Scientist: The target is ribonuclease P protein component 1 from Saccharolobus solfataricus: MILDYINSRIKILWYTDPFLISREGVIVLETEKTFLIKLEEKNKFIRIFKAHGIFEITFKGKSFIIAGYKLVRKPWKRI

The starting binder is an antibody Fv: VH: QVQLVQSGAEVKKPGASVKVSCKASGYDLEYYSMHWVRQAPGQGLEWMGYIDFFDGEIKYNEKFKGKATMTSDTSASTAYMELSSLRSDDTAVYYCARNRETFNDLQYWGQGTTVTVSS VL: DIVMTQSPSTLSASVGDRVTITCKASQSVDTDLAWYQQKPGKAPKLLISDADYLMSGVPSRFSGSGSGTEFTLTISSLQPDDFATYFCQQVYSTPFTFGQGTKLEIK

Co-folded model of the target and the binder:
């Protein structure tokens, strides 16, 4: 729960909803399974599921490509 | 192939109840919501509410609170809508519909269930 | 509730015509507007999402535009398969209300 990508840029390289493919934005909120992003070319905030996409994230000037399921954090010992 | 298959037509008398089922297949339910929409004969479409399978939220159109009860059986991939205290003006086709993942517009629709309420 | 008003209620047109259907919202719905086509005895079919995004498999002669309170659905060259009833729906806030429908008739 400590590391988050808030304010990182995100490019959606692939997603289950084709509307999002190739769109870019800024991560404004992160939960265990989701990002809330502000789309760059629309005045719109959308929730996306980490498990449903492949993303290019730019964090502190460094870019990396990751399958979003690898960013899903499971509840630790709370269970 | 996403499919929504609804239960068959029902004829009911005033005061009875009816439970319409909507069996989903071809997708992972937990990422979507199931909406219910009615269409009275010769009329337009009315949104009734949804169950969001991701977080379990249930939202009703206030017009149908107390009339409609939406439930689900996730293990059976089935959503239900029960209408109680039926009146003749509840006669309509009732659709289940799945949202488009990113938005709440309705991408996939069941075939509809005709409910007829007559004395 | 946000009231969605379509115009016209009925539209008569010929094959090959350009057709425009208007949907007005009683308050801003940003771009959270969908368009549906419904043929008799069938469920509605989603044509356009987010005001202007054409769904996969929908012919390119269909287009949508608008934001805020005014939206249009345009069919650039009407085909026989396009005679149906068209609905808009706002998905900005619950209840997600539909317009009353526009029946598109031959002639």
């Amino acid at each position: 729960m400590i590391l988050d990508y808030i304010n990182s840029r995100i490019k959606i390289l692939w997603y289950t909803d084709p509307f999002l493919i190739s769109r870019e934005g800024v991560i404004v909120l992160e939960t265990e399974k989701t990002f809330l992003i502000k789309l760059e070319e629309k005045n719109k905030f959308i929730r996306i599921f980490k498990a449903h996409g492949i993303f290019e994230i730019t964090f502190k000037g460094k870019s990396f490509i990751i399958a979003g399921y690898k960013l899903v954090r499971k509840p630790w010992k709370r269970i | 192939q996403v499919q929504l298959v609804q239960s068959g037509a029902e004829v009911k008398k005033p005061g009875a109840s009816v439970k319409v089922s909507c069996k989903a297949s071809g997708y992972d339910l937990e990422y979507y919501s199931m909406h219910w929409v009615r269409q009275a004969p010769g009329q337009g479409l009315e949104w009734m509410g949804y169950i969001d399978f991701f977080d379990g939220e249930i939202k009703y159109n206030e017009k149908f609170k107390g009339k409609a009860t939406m439930t689900s059986d996730t293990s059976a991939s089935t959503a239900y809508m029960e209408l109680s205290s039926l009146r003749s003006d509840d006669t309509a086709v009732y659709y289940c519909a799945r949202n488009r993942e990113t938005f709440n517009d309705l991408q996939y629709w069941g075939q509809g269930t005709t409910v007829t309420v007559s004395s | 509730d946000i009231v969605m008003t379509q115009s016209p209620s009925t539209l008569s047109a010929s094959v090959g015509d350009r057709v425009t259907i208007t949907c007005k919202a009683s308050q801003s719905v940003d771009t959270d507007l969908a368009w549906y086509q419904q043929k008799p005895g069938k469920a509605p079919k989603l044509l356009i999402s987010d005001a202007d995004y054409l769904m996969s498999g929908v012919p390119s002669r269909f287009s949508g535009s608008g934001s805020g309170t005014e939206f249009t659905l345009t069919i650039s060259s009407l085909q026989p398969d396009d005679f149906a009833t068209y609905f808009c729906q706002q998905v900005y806030s619950t209840p997600f209300t539909f317009g009353q429908g526009t029946k598109l008739e031959i002639k």

How does it sit?

Colleague: All structures and binding effects here are computed, not measured, and may be mistaken. Numbering is sequential along each chain; HC and LC mark the binder's heavy and light chains.

HC Y31 and HC F54 lie against target F49. HC E101 hydrogen-bonds to target Y15, T16 and H52, while HC R100 and HC T102 hold target D17. HC F103 and LC Y53 meet target F19, and LC D32 and LC D50 pair with target K44.

Scientist: Is it true that HC Y31->I + HC F54->M would leave binding unaffected?

Colleague: No, predicted binding drops. Isoleucine keeps target F49 but loses H52, and methionine holds none of the ring's contacts with target K33, T34, R47 and F49. This surface may prefer flat aromatics.

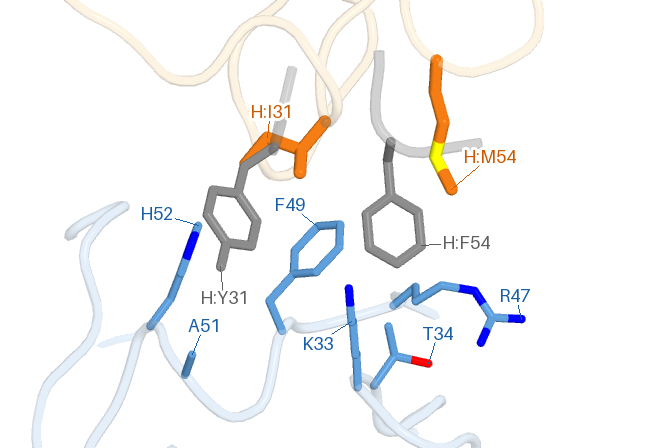
HC Y31->I + HC F54->M near target F49 and H52, with old side chains gray, new ones orange and target residues blue. Each close-up shows one of several predicted models, with close polar atoms joined by dashes; a bond that most other predictions lack is treated as absent in the text.

Scientist: How does HC F54->S + HC F103->Q compare with the starting design?

Colleague: Its predicted affinity falls short. Glutamine still touches target F19 and hydrogen-bonds to K44, but serine, probably too small, abandons the patch around target F49.

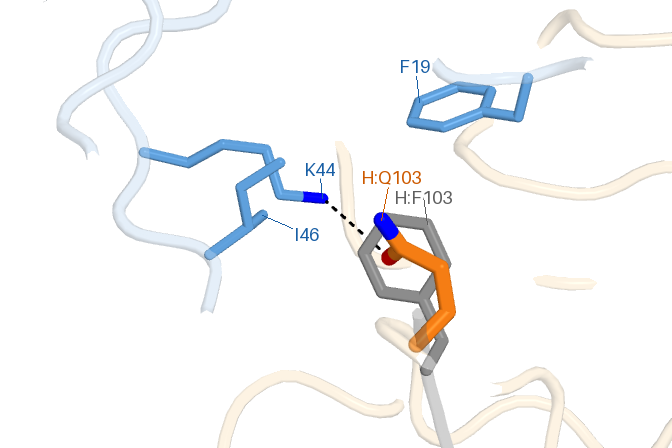
HC F103->Q beside target F19, K44 and I46.

Scientist: Up, down or flat for HC F54->W + HC T102->K?

Colleague: Far down, in the prediction. No reliable pose emerges, so contacts cannot explain it. Either larger side chain might crowd the interface.

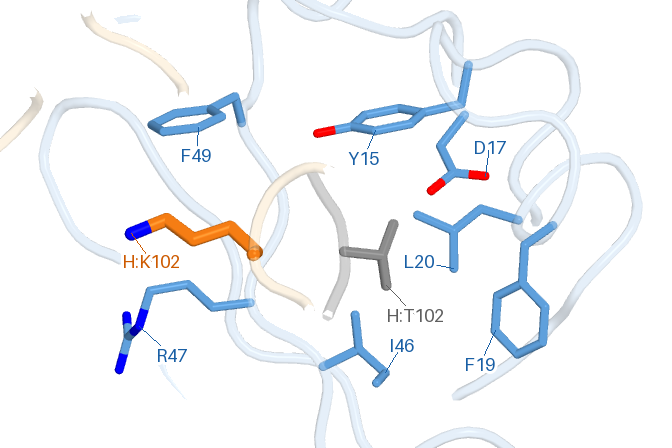
HC T102->K near target D17, L20 and I46.

Scientist: Would HC E101->Q + HC F103->L + HC L106->V leave binding unaffected?

Colleague: No, predicted binding rises, making this the best design so far. Glutamine keeps the hydrogen bonds to target Y15 and H52, though not T16, and may be easier to bury than charged glutamate. Leucine covers target F19 and K44 as the ring did, while HC 106 stays off the target. HC D55 also gains a salt bridge to target R47. No single change can claim the credit.

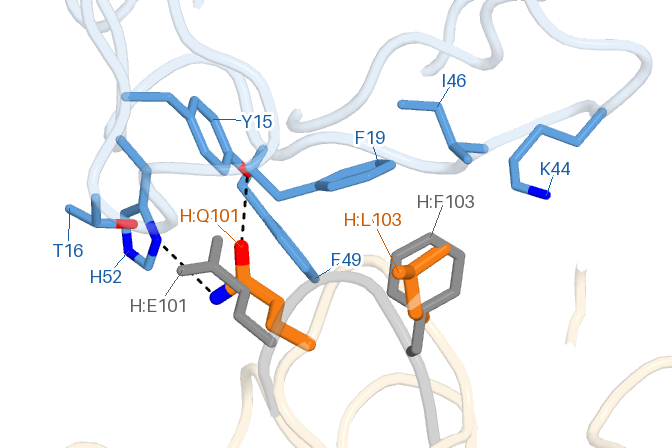
HC E101->Q + HC F103->L among target Y15, F19, K44 and H52.

Scientist: Building on that, how does HC T102->V + HC N104->P compare?

Colleague: Its predicted affinity matches closely, so it is not kept. Valine loses threonine's hydrogen bond to target D17 but fits against Y15, D17 and L20, suggesting the hydroxyl is dispensable. HC 104 has no lasting contact either way.

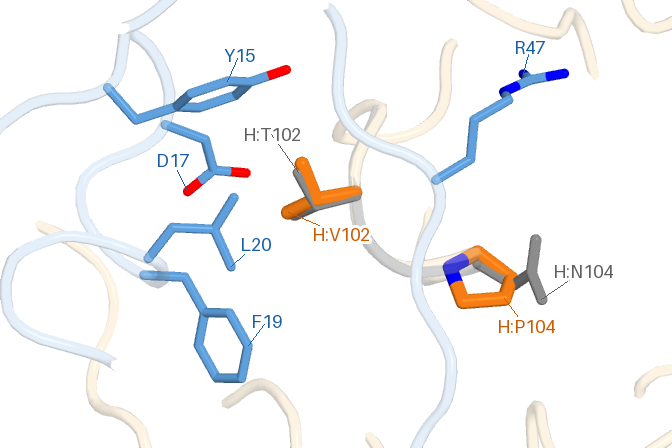
HC T102->V + HC N104->P with target Y15, D17 and L20.

Scientist: Up, down or flat for HC D52->W + HC L103->Y + LC Y53->M?

Colleague: Sharply down, as modelled. In the best design so far, HC D52 pairs with target R47 and the other two touch target F19. The mutant cannot be placed reliably, leaving the cause open.

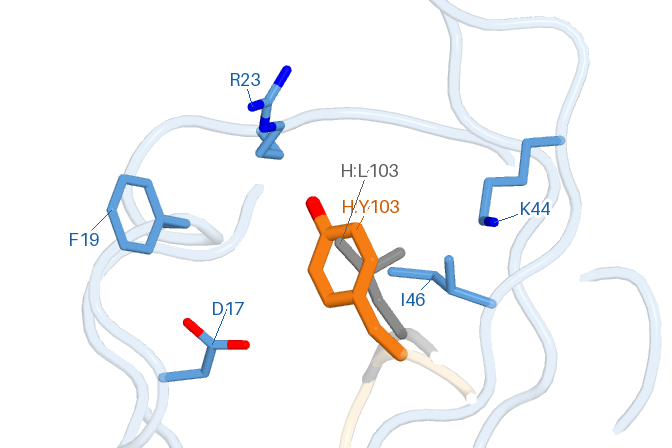
HC L103->Y near target F19, R23 and K44.

Scientist: Is binding unaffected by HC T102->S + HC L103->F + LC Y92->D?

Colleague: Essentially yes, by prediction. Serine trades threonine's contacts for a hydrogen bond to the backbone of target R47. Phenylalanine keeps target F19 and exchanges K44 for L20 and I46, perhaps compensating. LC 92 remains outside the interface.

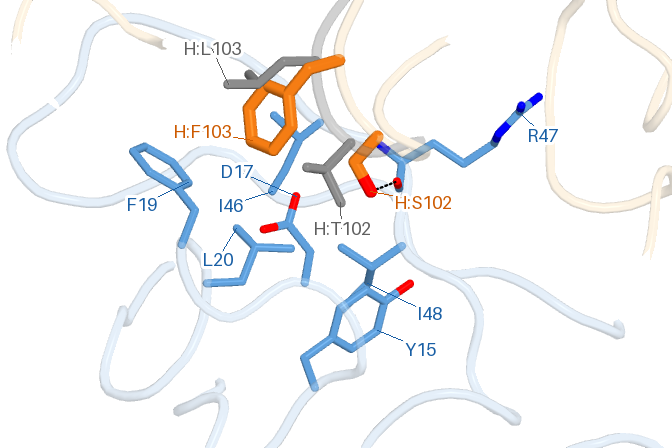
HC T102->S + HC L103->F near target F19, L20, I46 and R47.

Scientist: How does HC L103->V + LC D52->L compare with the best design so far?

Colleague: Its computed affinity falls far short. Valine reaches target F19 but not K44, and neighboring HC T102 leaves target D17. The LC change removes an acid that grazes target K42. Either a shifted loop or the lost charge could be responsible.

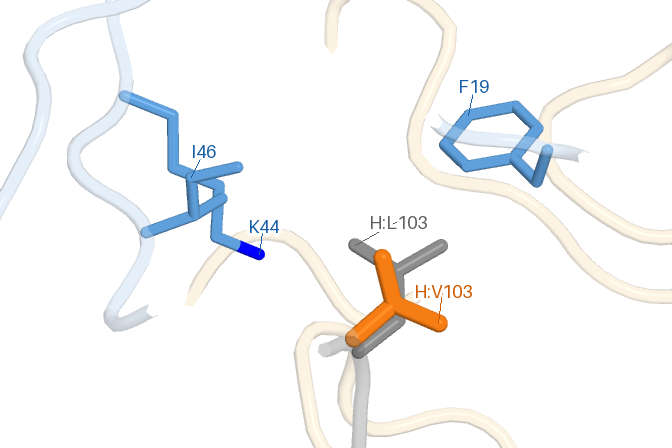
HC L103->V beside target F19, K44 and I46.

Scientist: Which way does HC Y31->L + LC Y53->L move binding?

Colleague: Steeply down, in the prediction. Before the change, HC Y31 rests against target F49 and H52, and LC Y53 against target F19. Their rings may matter, but without a trustworthy pose that remains a guess.

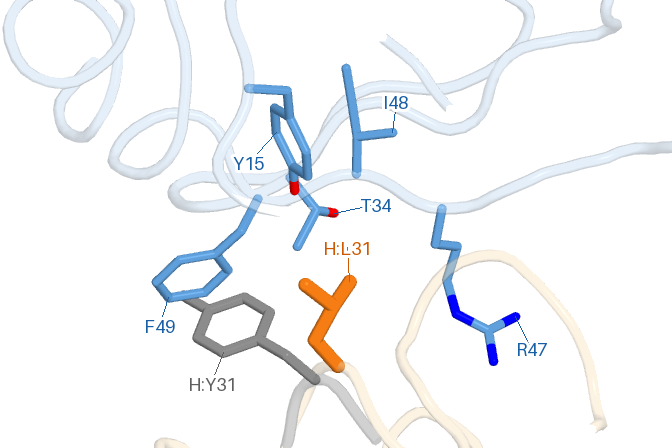
HC Y31->L near target Y15 and F49, with the old binder laid onto the new pose.

Scientist: Would HC Q101->G + HC L103->F leave binding as it is?

Colleague: No, it is expected to drop. Glycine forfeits the hydrogen bonds to target Y15 and H52 and only brushes F49. Phenylalanine meets target F19, L20 and I46, as in an earlier neutral mutant, so glycine is the likelier cause.

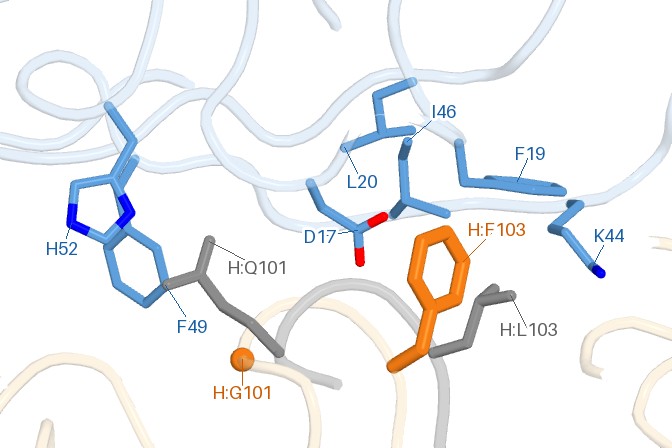
HC Q101->G + HC L103->F with target F19, I46, F49 and H52.

Scientist: How does HC T102->I + HC L103->F compare?

Colleague: It is about level in predicted affinity. Isoleucine gives up target Y15 and the D17 hydrogen bond but adds F19 and I46. Phenylalanine retains target F19 and K44 and also reaches I46. This hydrophobic patch seems to accept several arrangements.

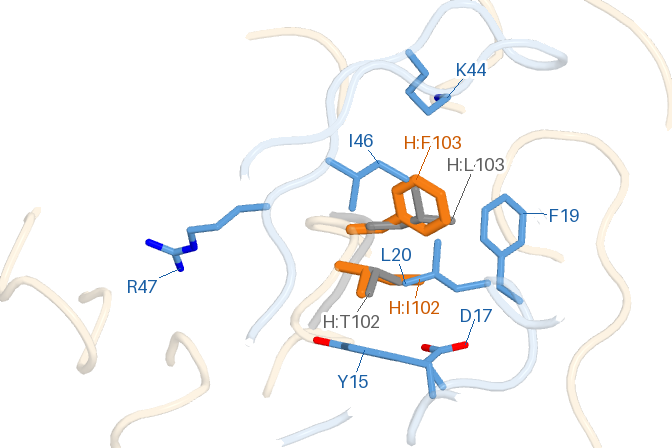
HC T102->I + HC L103->F near target D17, F19, L20 and I46.

Scientist: Up, down or flat for HC Y31->I + HC F54->G?

Colleague: Far down, as computed. Isoleucine still touches target F49 and H52, but glycine loses all the ring's contacts, and the salt bridges from HC D52 and HC D55 to target R47 vanish. The ring may help position that loop.

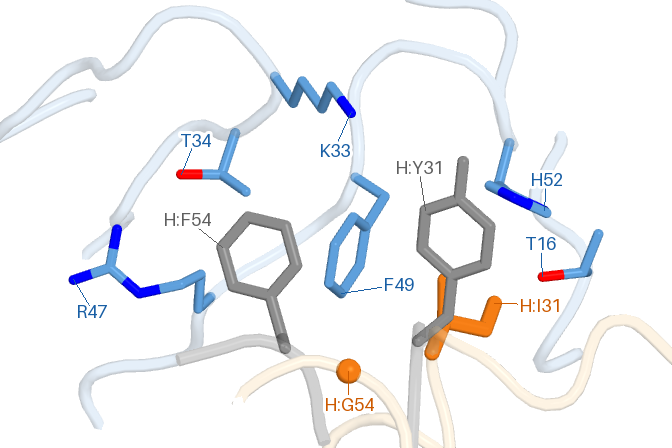
HC Y31->I + HC F54->G near target K33, R47, F49 and H52.

Scientist: Is it true that HC E30->K + HC T102->I would leave binding unaffected?

Colleague: Yes, predicted binding hardly moves. Isoleucine stays against target Y15, D17 and L20 and adds F19, perhaps offsetting the lost D17 hydrogen bond. HC E30 only skims target K33, so replacing it with a lysine that makes no lasting contact probably costs little.

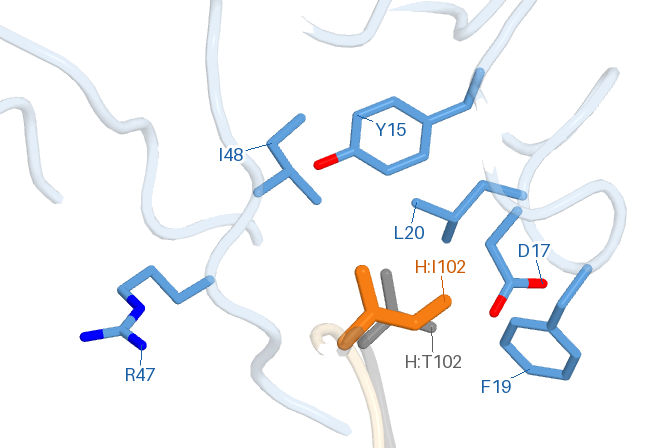
HC T102->I among target Y15, D17, F19 and L20.

Scientist: How does HC G56->R + HC T102->V compare?

Colleague: It is slightly ahead in predicted affinity and becomes the best design so far. Valine preserves the packing against target Y15, D17 and L20, and LC Y53 gains a hydrogen bond to the backbone of target F19. Both also occur in the neutral valine mutant, and HC 56 makes no lasting contact, so the gain is unexplained.

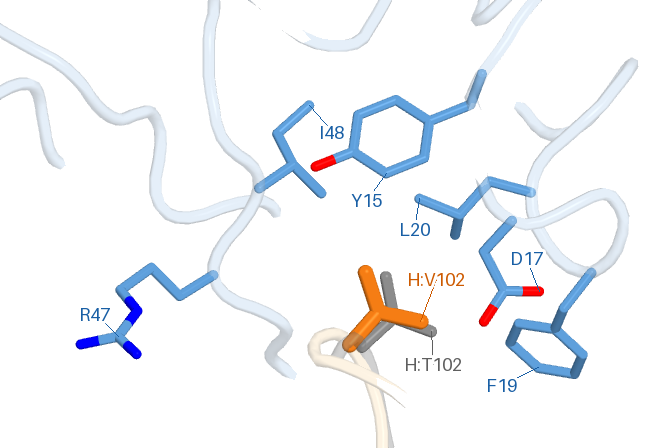
HC T102->V beside target Y15, D17 and L20.

Scientist: From there, up, down or flat for HC L103->I + LC D50->E?

Colleague: Far down, by prediction. Glutamate keeps the salt bridges to target K42 and K44. Isoleucine loses target K44, and HC V102 slips off target D17. As with valine at HC 103, branching near the backbone may displace the loop.

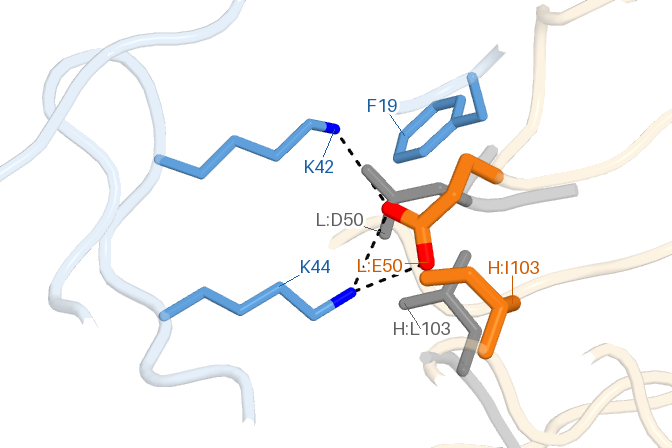
HC L103->I + LC D50->E near target F19, K42 and K44.

Scientist: Would HC F53->Y + HC E57->I leave binding unaffected?

Colleague: No, predicted binding rises slightly, and both changes are kept. Neither position steadily touches the target before or after, and HC D52 loses its bridge to target R47, so the contacts offer no explanation.

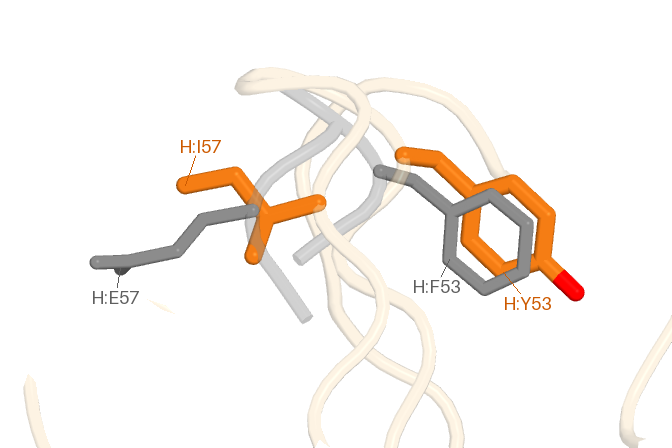
HC F53->Y + HC E57->I, with no target residue close enough to draw.

Scientist: How does HC F54->L + LC D32->W compare with that design?

Colleague: It falls short in modelled affinity. Leucine holds only target F49, losing K33, T34 and R47. Tryptophan leans on target K44 and I46 but sacrifices the K44 salt bridge. Either loss could matter.

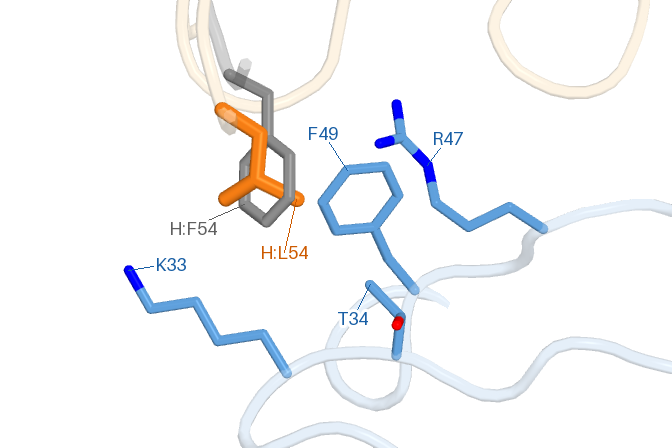
HC F54->L near target K33, T34, R47 and F49.

Scientist: Which design is best overall?

Colleague: The one carrying HC F53->Y + G56->R + E57->I + E101->Q + T102->V + F103->L + L106->V, with LC unchanged. It is predicted to bind far better than the start: VH: QVQLVQSGAEVKKPGASVKVSCKASGYDLEYYSMHWVRQAPGQGLEWMGYIDYFDRIIKYNEKFKGKATMTSDTSASTAYMELSSLRSDDTAVYYCARNRQVLNDVQYWGQGTTVTVSS VL: DIVMTQSPSTLSASVGDRVTITCKASQSVDTDLAWYQQKPGKAPKLLISDADYLMSGVPSRFSGSGSGTEFTLTISSLQPDDFATYFCQQVYSTPFTFGQGTKLEIK

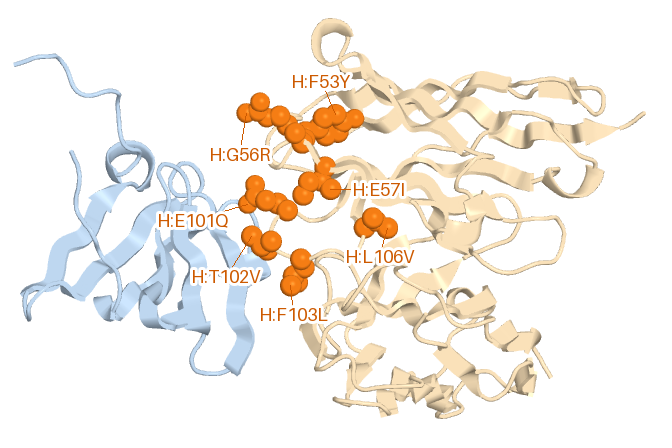
The final complex, with target pale blue, binder pale orange and changed side chains as orange spheres.

Scientist: So what does this target want?

Colleague: The predictions favor phenylalanine at HC 54 and tyrosine at HC 31 around target F49, glutamine at HC 101 for target Y15 and H52, and a modest uncharged side chain at HC 102. Against target F19 they favor leucine or phenylalanine at HC 103, with tyrosine at LC 53. Acids at LC 32, 50 and 52 complement target K42 and K44, while HC D55 pairs with target R47 and HC R100 with target D17.

Because the changes come in groups, individual blame is inferred. Still, the predictions argue against replacing the rings at HC 31, HC 54 and LC 53, and against glycine at HC 101, lysine at HC 102, and valine, isoleucine or tyrosine at HC 103.